Client: A leucine set between lysines on one helix marks this site on a HAD family hydrolase from Clostridium.

The target sequence is: MSKYKYIIFDIDCTLLNTEGMNIRSLMRIVKEELGIEKSYEELVTYMAFPGRITLKKLGIENINEVYPRWVSYVNEDKTGAVPYEGMKEVLDKLQEKGYILAVASSKTKYQYDIDMVNNNFHTYMKINVLMEDVKNHKPHPEPLEKAISLLEAELDKCLYIGDTKADYLCAKAAGVDFALALWGNKNKEGIHADYELEKPMMLLDILI

The starting minibinder is: MLSEAEQLEEIKKKIEEADKKLMKGASKEARKEMAEAVSAATEYKKTVKDQDLKDEFKLYGYPNPGENYNG

How do they meet?

Consultant: All structures and outcomes here come from calculation, not experiment. That leucine, target Leu169, touches binder Ile15 in helix 1 and Met34 in helix 2. The binder's helix 3 reaches target Ile53, Lys56 and Lys165, then gives way to a terminal loop.

Client: What does V38A/D55E do?

Consultant: It is predicted to be strongly deleterious. In helix 2, binder residue 38 trades target Ala173 for Pro139 and His140. In helix 3, Glu55 still touches target Ile53 but lacks aspartate's salt bridge to Lys56. Either mutation could be responsible.

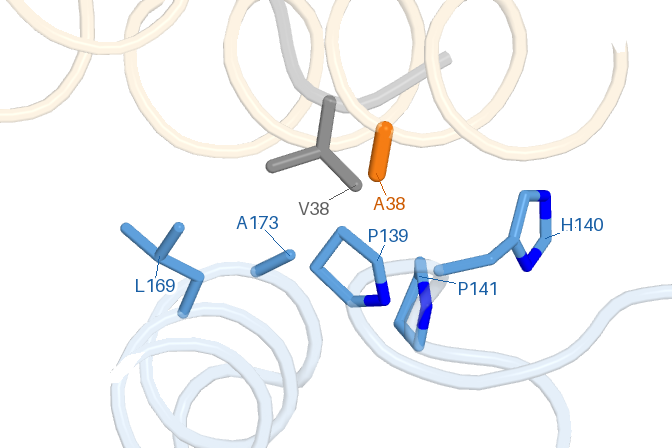
V38A, old side chain gray and new orange, with target Pro139, His140 and Ala173 in blue. The close-ups each come from a single predicted structure, whose polar contacts are dashed; the discussion ignores those that don't recur across predictions.

Client: How about G61A/G71N?

Consultant: This step scores above the start and becomes the running best. Gly61 in helix 3 only grazed target Ala166; Ala61 forms backbone hydrogen bonds with it and Lys165. The binder's previously unengaged terminus now meets target Tyr67, and the pose shifts, letting binder Asp55 pair with target Arg52. Alanine may steady the helix, but neither mutation is tested alone.

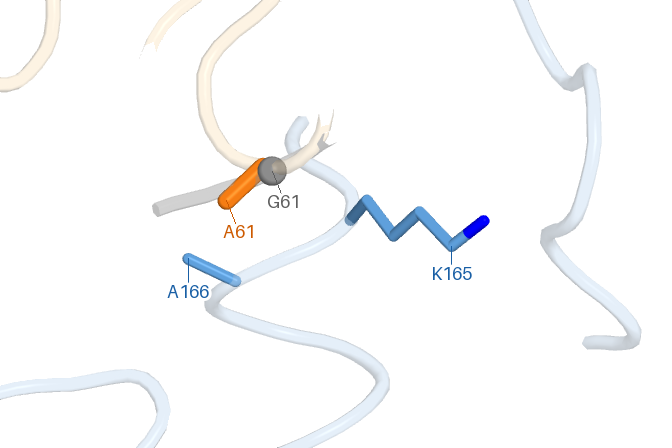
G61A beside target Lys165 and Ala166.

Client: And V38N?

Consultant: The calculation strongly disfavors it. Asparagine keeps valine's contact with target Pro139 and adds hydrogen bonds to the backbone there and at Leu169, while binder Asp19 loses its bond to target His192. The new bonds may not repay stripping water from an amide.

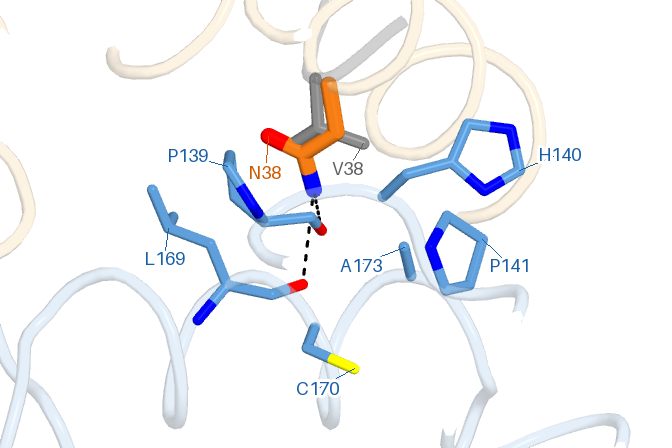
V38N among target Pro139, Leu169 and Ala173.

Client: What happens with I15S?

Consultant: It is expected to hurt badly. Ile15 rests against target Leu169, whereas the serine variant cannot be placed reliably. A small polar group is probably a poor cover for that leucine.

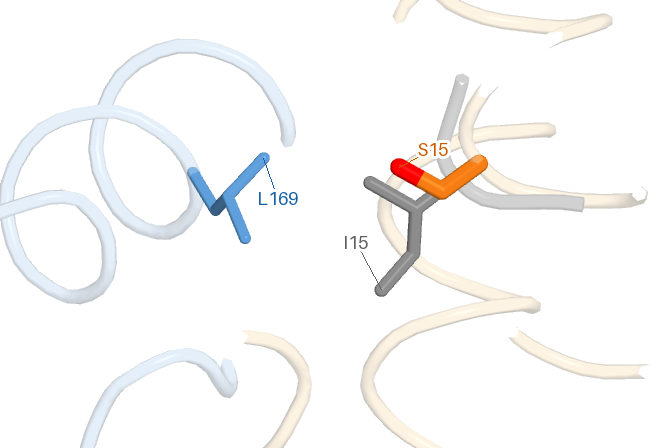
I15S laid onto the earlier pose, near target Leu169.

Client: What about Y69V?

Consultant: It is predicted to be neutral and is not kept. This loop residue leaves target Val71 and Gln111 for Asn22 and Trp70, with a backbone hydrogen bond to target Tyr67. The exchange seems about even.

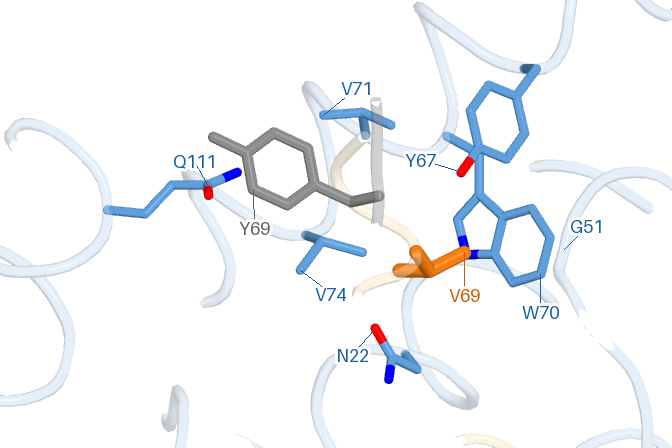
Y69V with target Asn22, Tyr67, Trp70, Val71 and Gln111.

Client: How does I15V fare?

Consultant: It scores below the running best. Valine still touches target Leu169, but binder Ala61 and Asn64 lose hydrogen bonds to target Lys165 and Asp163. Isoleucine's extra carbon may help seat the wider interface.

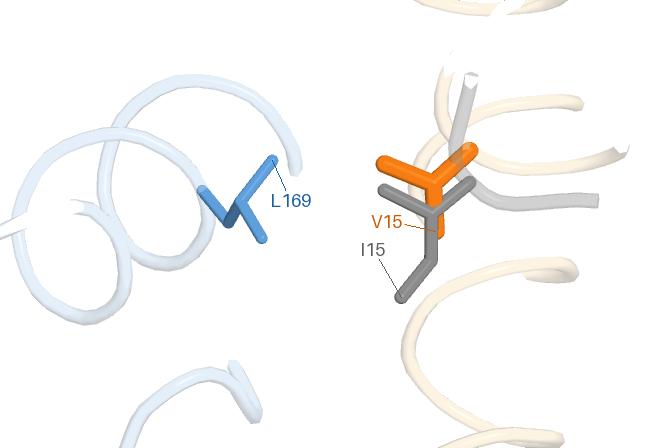
I15V next to target Leu169.

Client: And M34E/N64L?

Consultant: This pair is computed to be very unfavorable, with no dependable placement. Met34 lay against target Leu169, Lys172 and Ala173, and the loop's Asn64 hydrogen-bonded to target Asp163. Charging a greasy contact and removing a polar partner are both plausible causes.

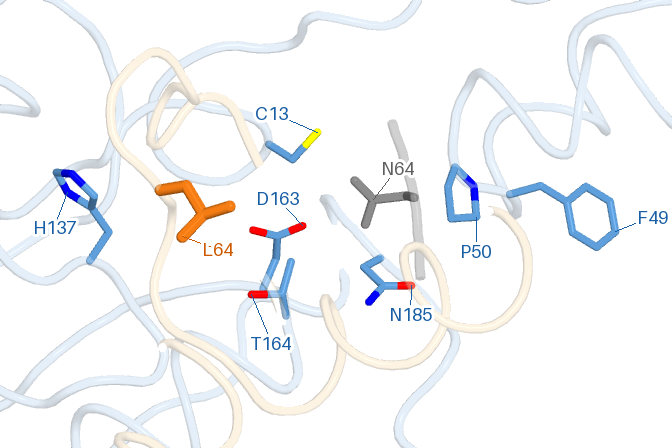
N64L laid onto the earlier pose, near target Asp163 and Thr164.

Client: What comes of A35H/K46F?

Consultant: These helix 2 mutations are expected to hurt. Ala35 hardly reached target Ala173; histidine meets target Pro141 and hydrogen-bonds to Glu145. Phenylalanine, however, cannot keep Lys46's hydrogen bond to target Asn136, and contacts with target Arg52 go too. The losses may outweigh the gains.

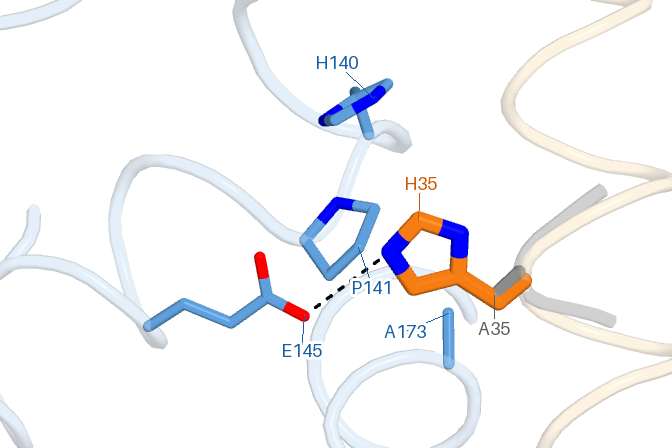
A35H with target Pro141, Glu145 and Ala173.

Client: What about Q51E/Y60V?

Consultant: It scores far below the running best. In helix 3, Gln51 touched target Arg52, while Tyr60 lay along target Lys165 and hydrogen-bonded to it. Neither replacement holds a lasting contact, and binder Ala61 loses its backbone bonds to the target. The blame cannot be divided.

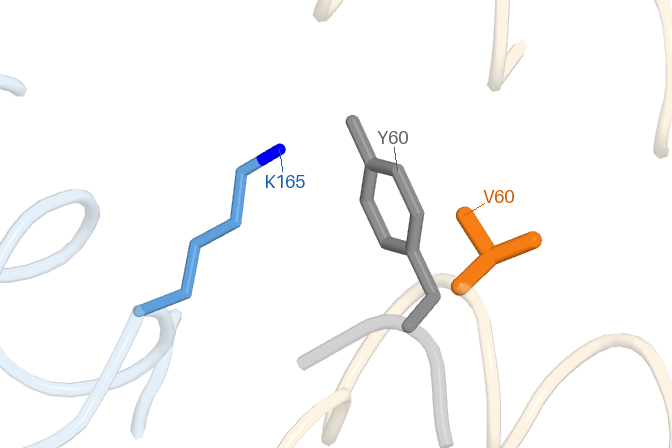
Y60V beside target Lys165.

Client: How does I15L/E67K turn out?

Consultant: It is disfavored by the calculation. Leucine keeps the contact with target Leu169. Where the loop's Glu67 had no stable partner, lysine forms salt bridges with target Asp10, Asp163 and Asp167, but binder Asn64 loses its bond to Asp163. Either that loss or leucine's different shape might offset the charge pairing.

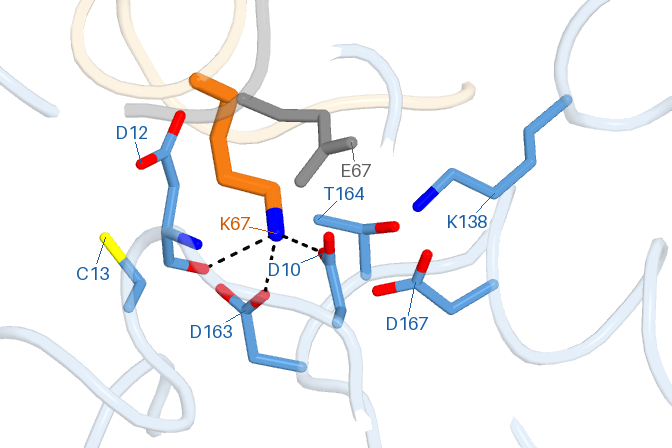
E67K among target Asp10, Asp12, Asp163 and Asp167.

Client: And Y60W?

Consultant: It is predicted to be beneficial, and joins G61A/G71N in the running best. Tryptophan gives up tyrosine's hydrogen bond to target Lys165 but covers both that residue and Leu169. Its broader ring probably suits the nonpolar surface formed by the leucine and the lysine's stem. Binder Pro65 also gains contact with target Trp70.

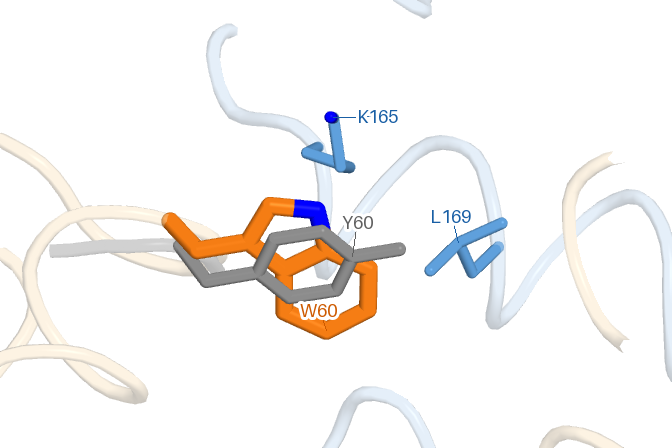
Y60W with target Lys165 and Leu169.

Client: What does W60F do?

Consultant: That is computed to be highly unfavorable. Phenylalanine loses target Leu169 and only brushes Lys165, while binder Asn64 lets go of target Asp163. Reach appears to matter here beyond simply being aromatic.

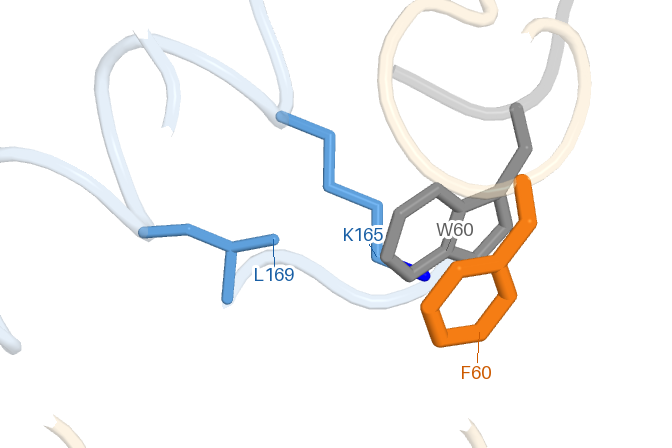
W60F with target Lys165 and Leu169.

Client: How about W60R/N71D?

Consultant: The calculation heavily disfavors this step. Arginine abandons tryptophan's patch for a salt bridge with target Asp163, and binder residue 71 loses its faint touch on target Ser106. The pose moves, and binder Leu59 leaves target Pro50 and Ile53. Lost packing is a likely cause, though the mutations are not separated.

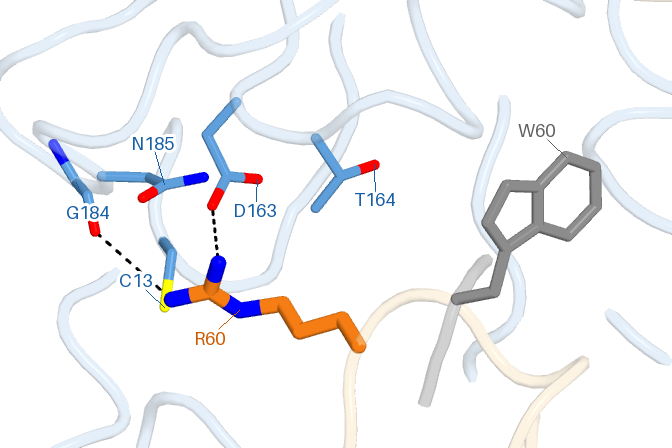
W60R near target Asp163, with the old binder laid onto the new pose.

Client: And I15M/L59F?

Consultant: It is expected to hurt greatly. Methionine still meets target Leu169, while residue 59 in helix 3 keeps target Pro50 but swaps Ile53 for Phe49. Binder Pro63 loses its backbone bond to Phe49. The ring may displace the loop, although methionine could contribute too.

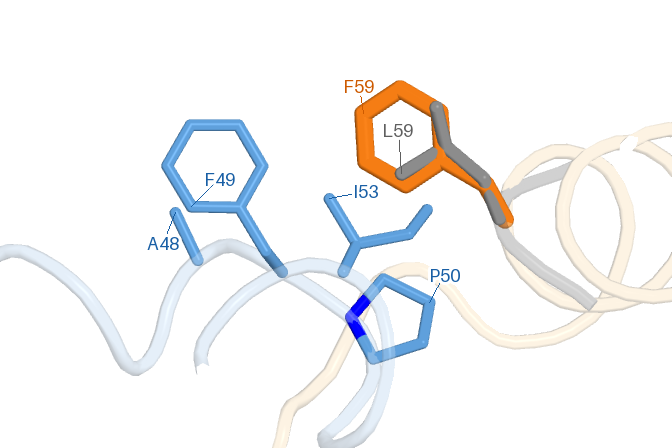
L59F among target Phe49, Pro50 and Ile53.

Client: What happens with P65Y?

Consultant: It is predicted to be severely deleterious. Proline contacts target Met47 and Trp70; tyrosine retains only Met47. Despite new contacts farther along the loop, the backbone bond between binder Pro63 and target Phe49 disappears. Proline's rigidity probably shapes this stretch.

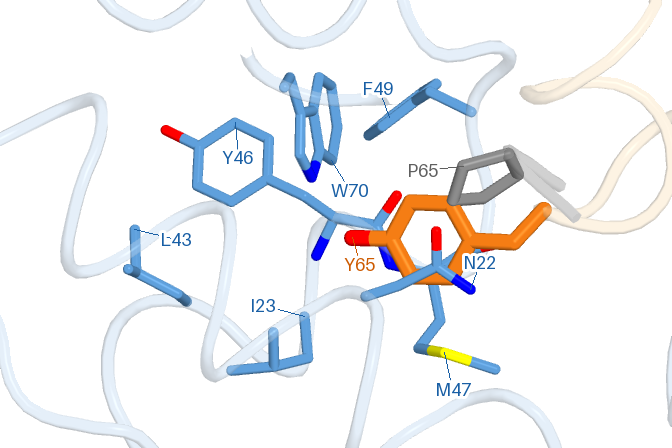
P65Y with target Met47, Phe49 and Trp70.

Client: How does M23Q fare?

Consultant: It scores about level with the running best, which stays unchanged. Like methionine, glutamine in helix 1 leans on target His192. It adds a hydrogen bond there, perhaps worth little in competition with water.

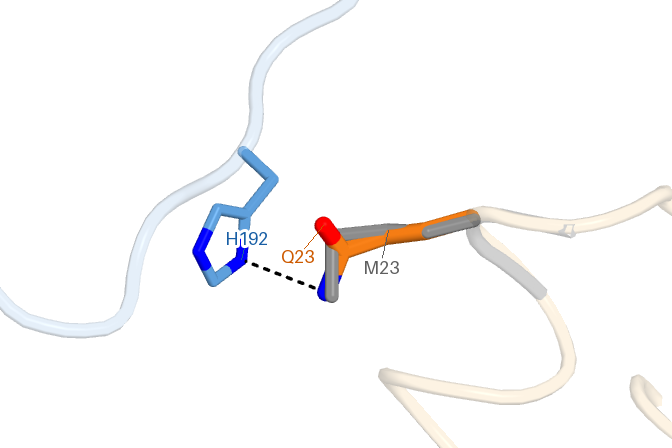
M23Q beside target His192.

Client: What about Y62I/N71T?

Consultant: The pair is computed to be unfavorable. The loop's Tyr62 lay against target Lys138 and hydrogen-bonded to its backbone. Isoleucine, shorter and lacking a hydroxyl, loses both interactions, keeping target Ala166 and adding Thr164. Binder Thr71 finds no firm partner. The tyrosine is the likelier loss, but is not isolated.

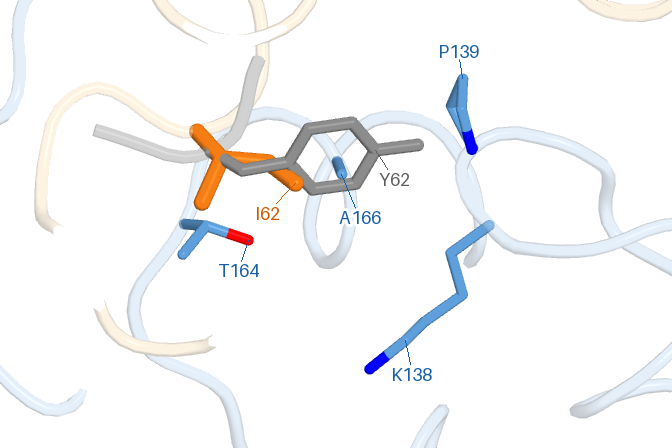
Y62I among target Lys138, Thr164 and Ala166.

Client: And D55W?

Consultant: It is strongly disfavored by the calculation. Aspartate formed salt bridges with target Arg52 and Lys56; tryptophan touches both, along with Ile53, but cannot pair with their charges. Binder Leu59 also loses target Ile53, suggesting that bulk adds to the cost.

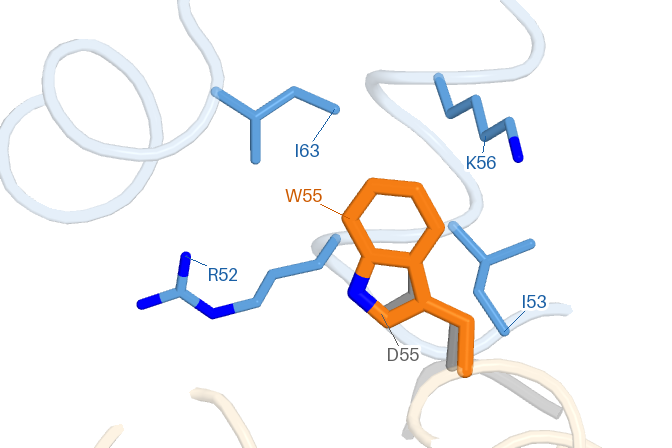
D55W with target Arg52, Ile53 and Lys56.

Client: Which design comes out best overall?

Consultant: The one carrying Y60W/G61A/G71N, which scores far above the start and has a confidently predicted interface.

Its sequence is: MLSEAEQLEEIKKKIEEADKKLMKGASKEARKEMAEAVSAATEYKKTVKDQDLKDEFKLWAYPNPGENYNN

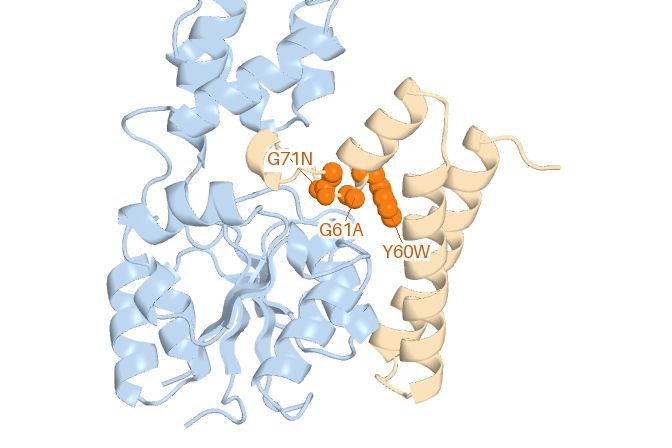
The final complex, target pale blue and binder pale orange, with the Y60W/G61A/G71N side chains as orange spheres.

Client: What does this target want from a binder?

Consultant: The predictions favor nonpolar cover for target Leu169, from binder Ile15 and Trp60 alongside Met34, with Val38 against target Pro139. They favor a small acid at binder position 55, facing target Arg52 and Lys56, and proline at 65, against target Met47 and Trp70. Binder Leu59's packing and the hydrogen bonds of Lys46, Ala61, Tyr62 and Asn64 also look useful, though these, like Met34, change only in pairs. Binder positions 23 and 69 tolerate the replacements tried.

The predictions argue against shrinking binder residues 15 or 60, putting an amide at 38, or placing large rings at 55 or 65. New salt bridges and hydrogen bonds are not expected to help reliably when established contacts are lost along the way.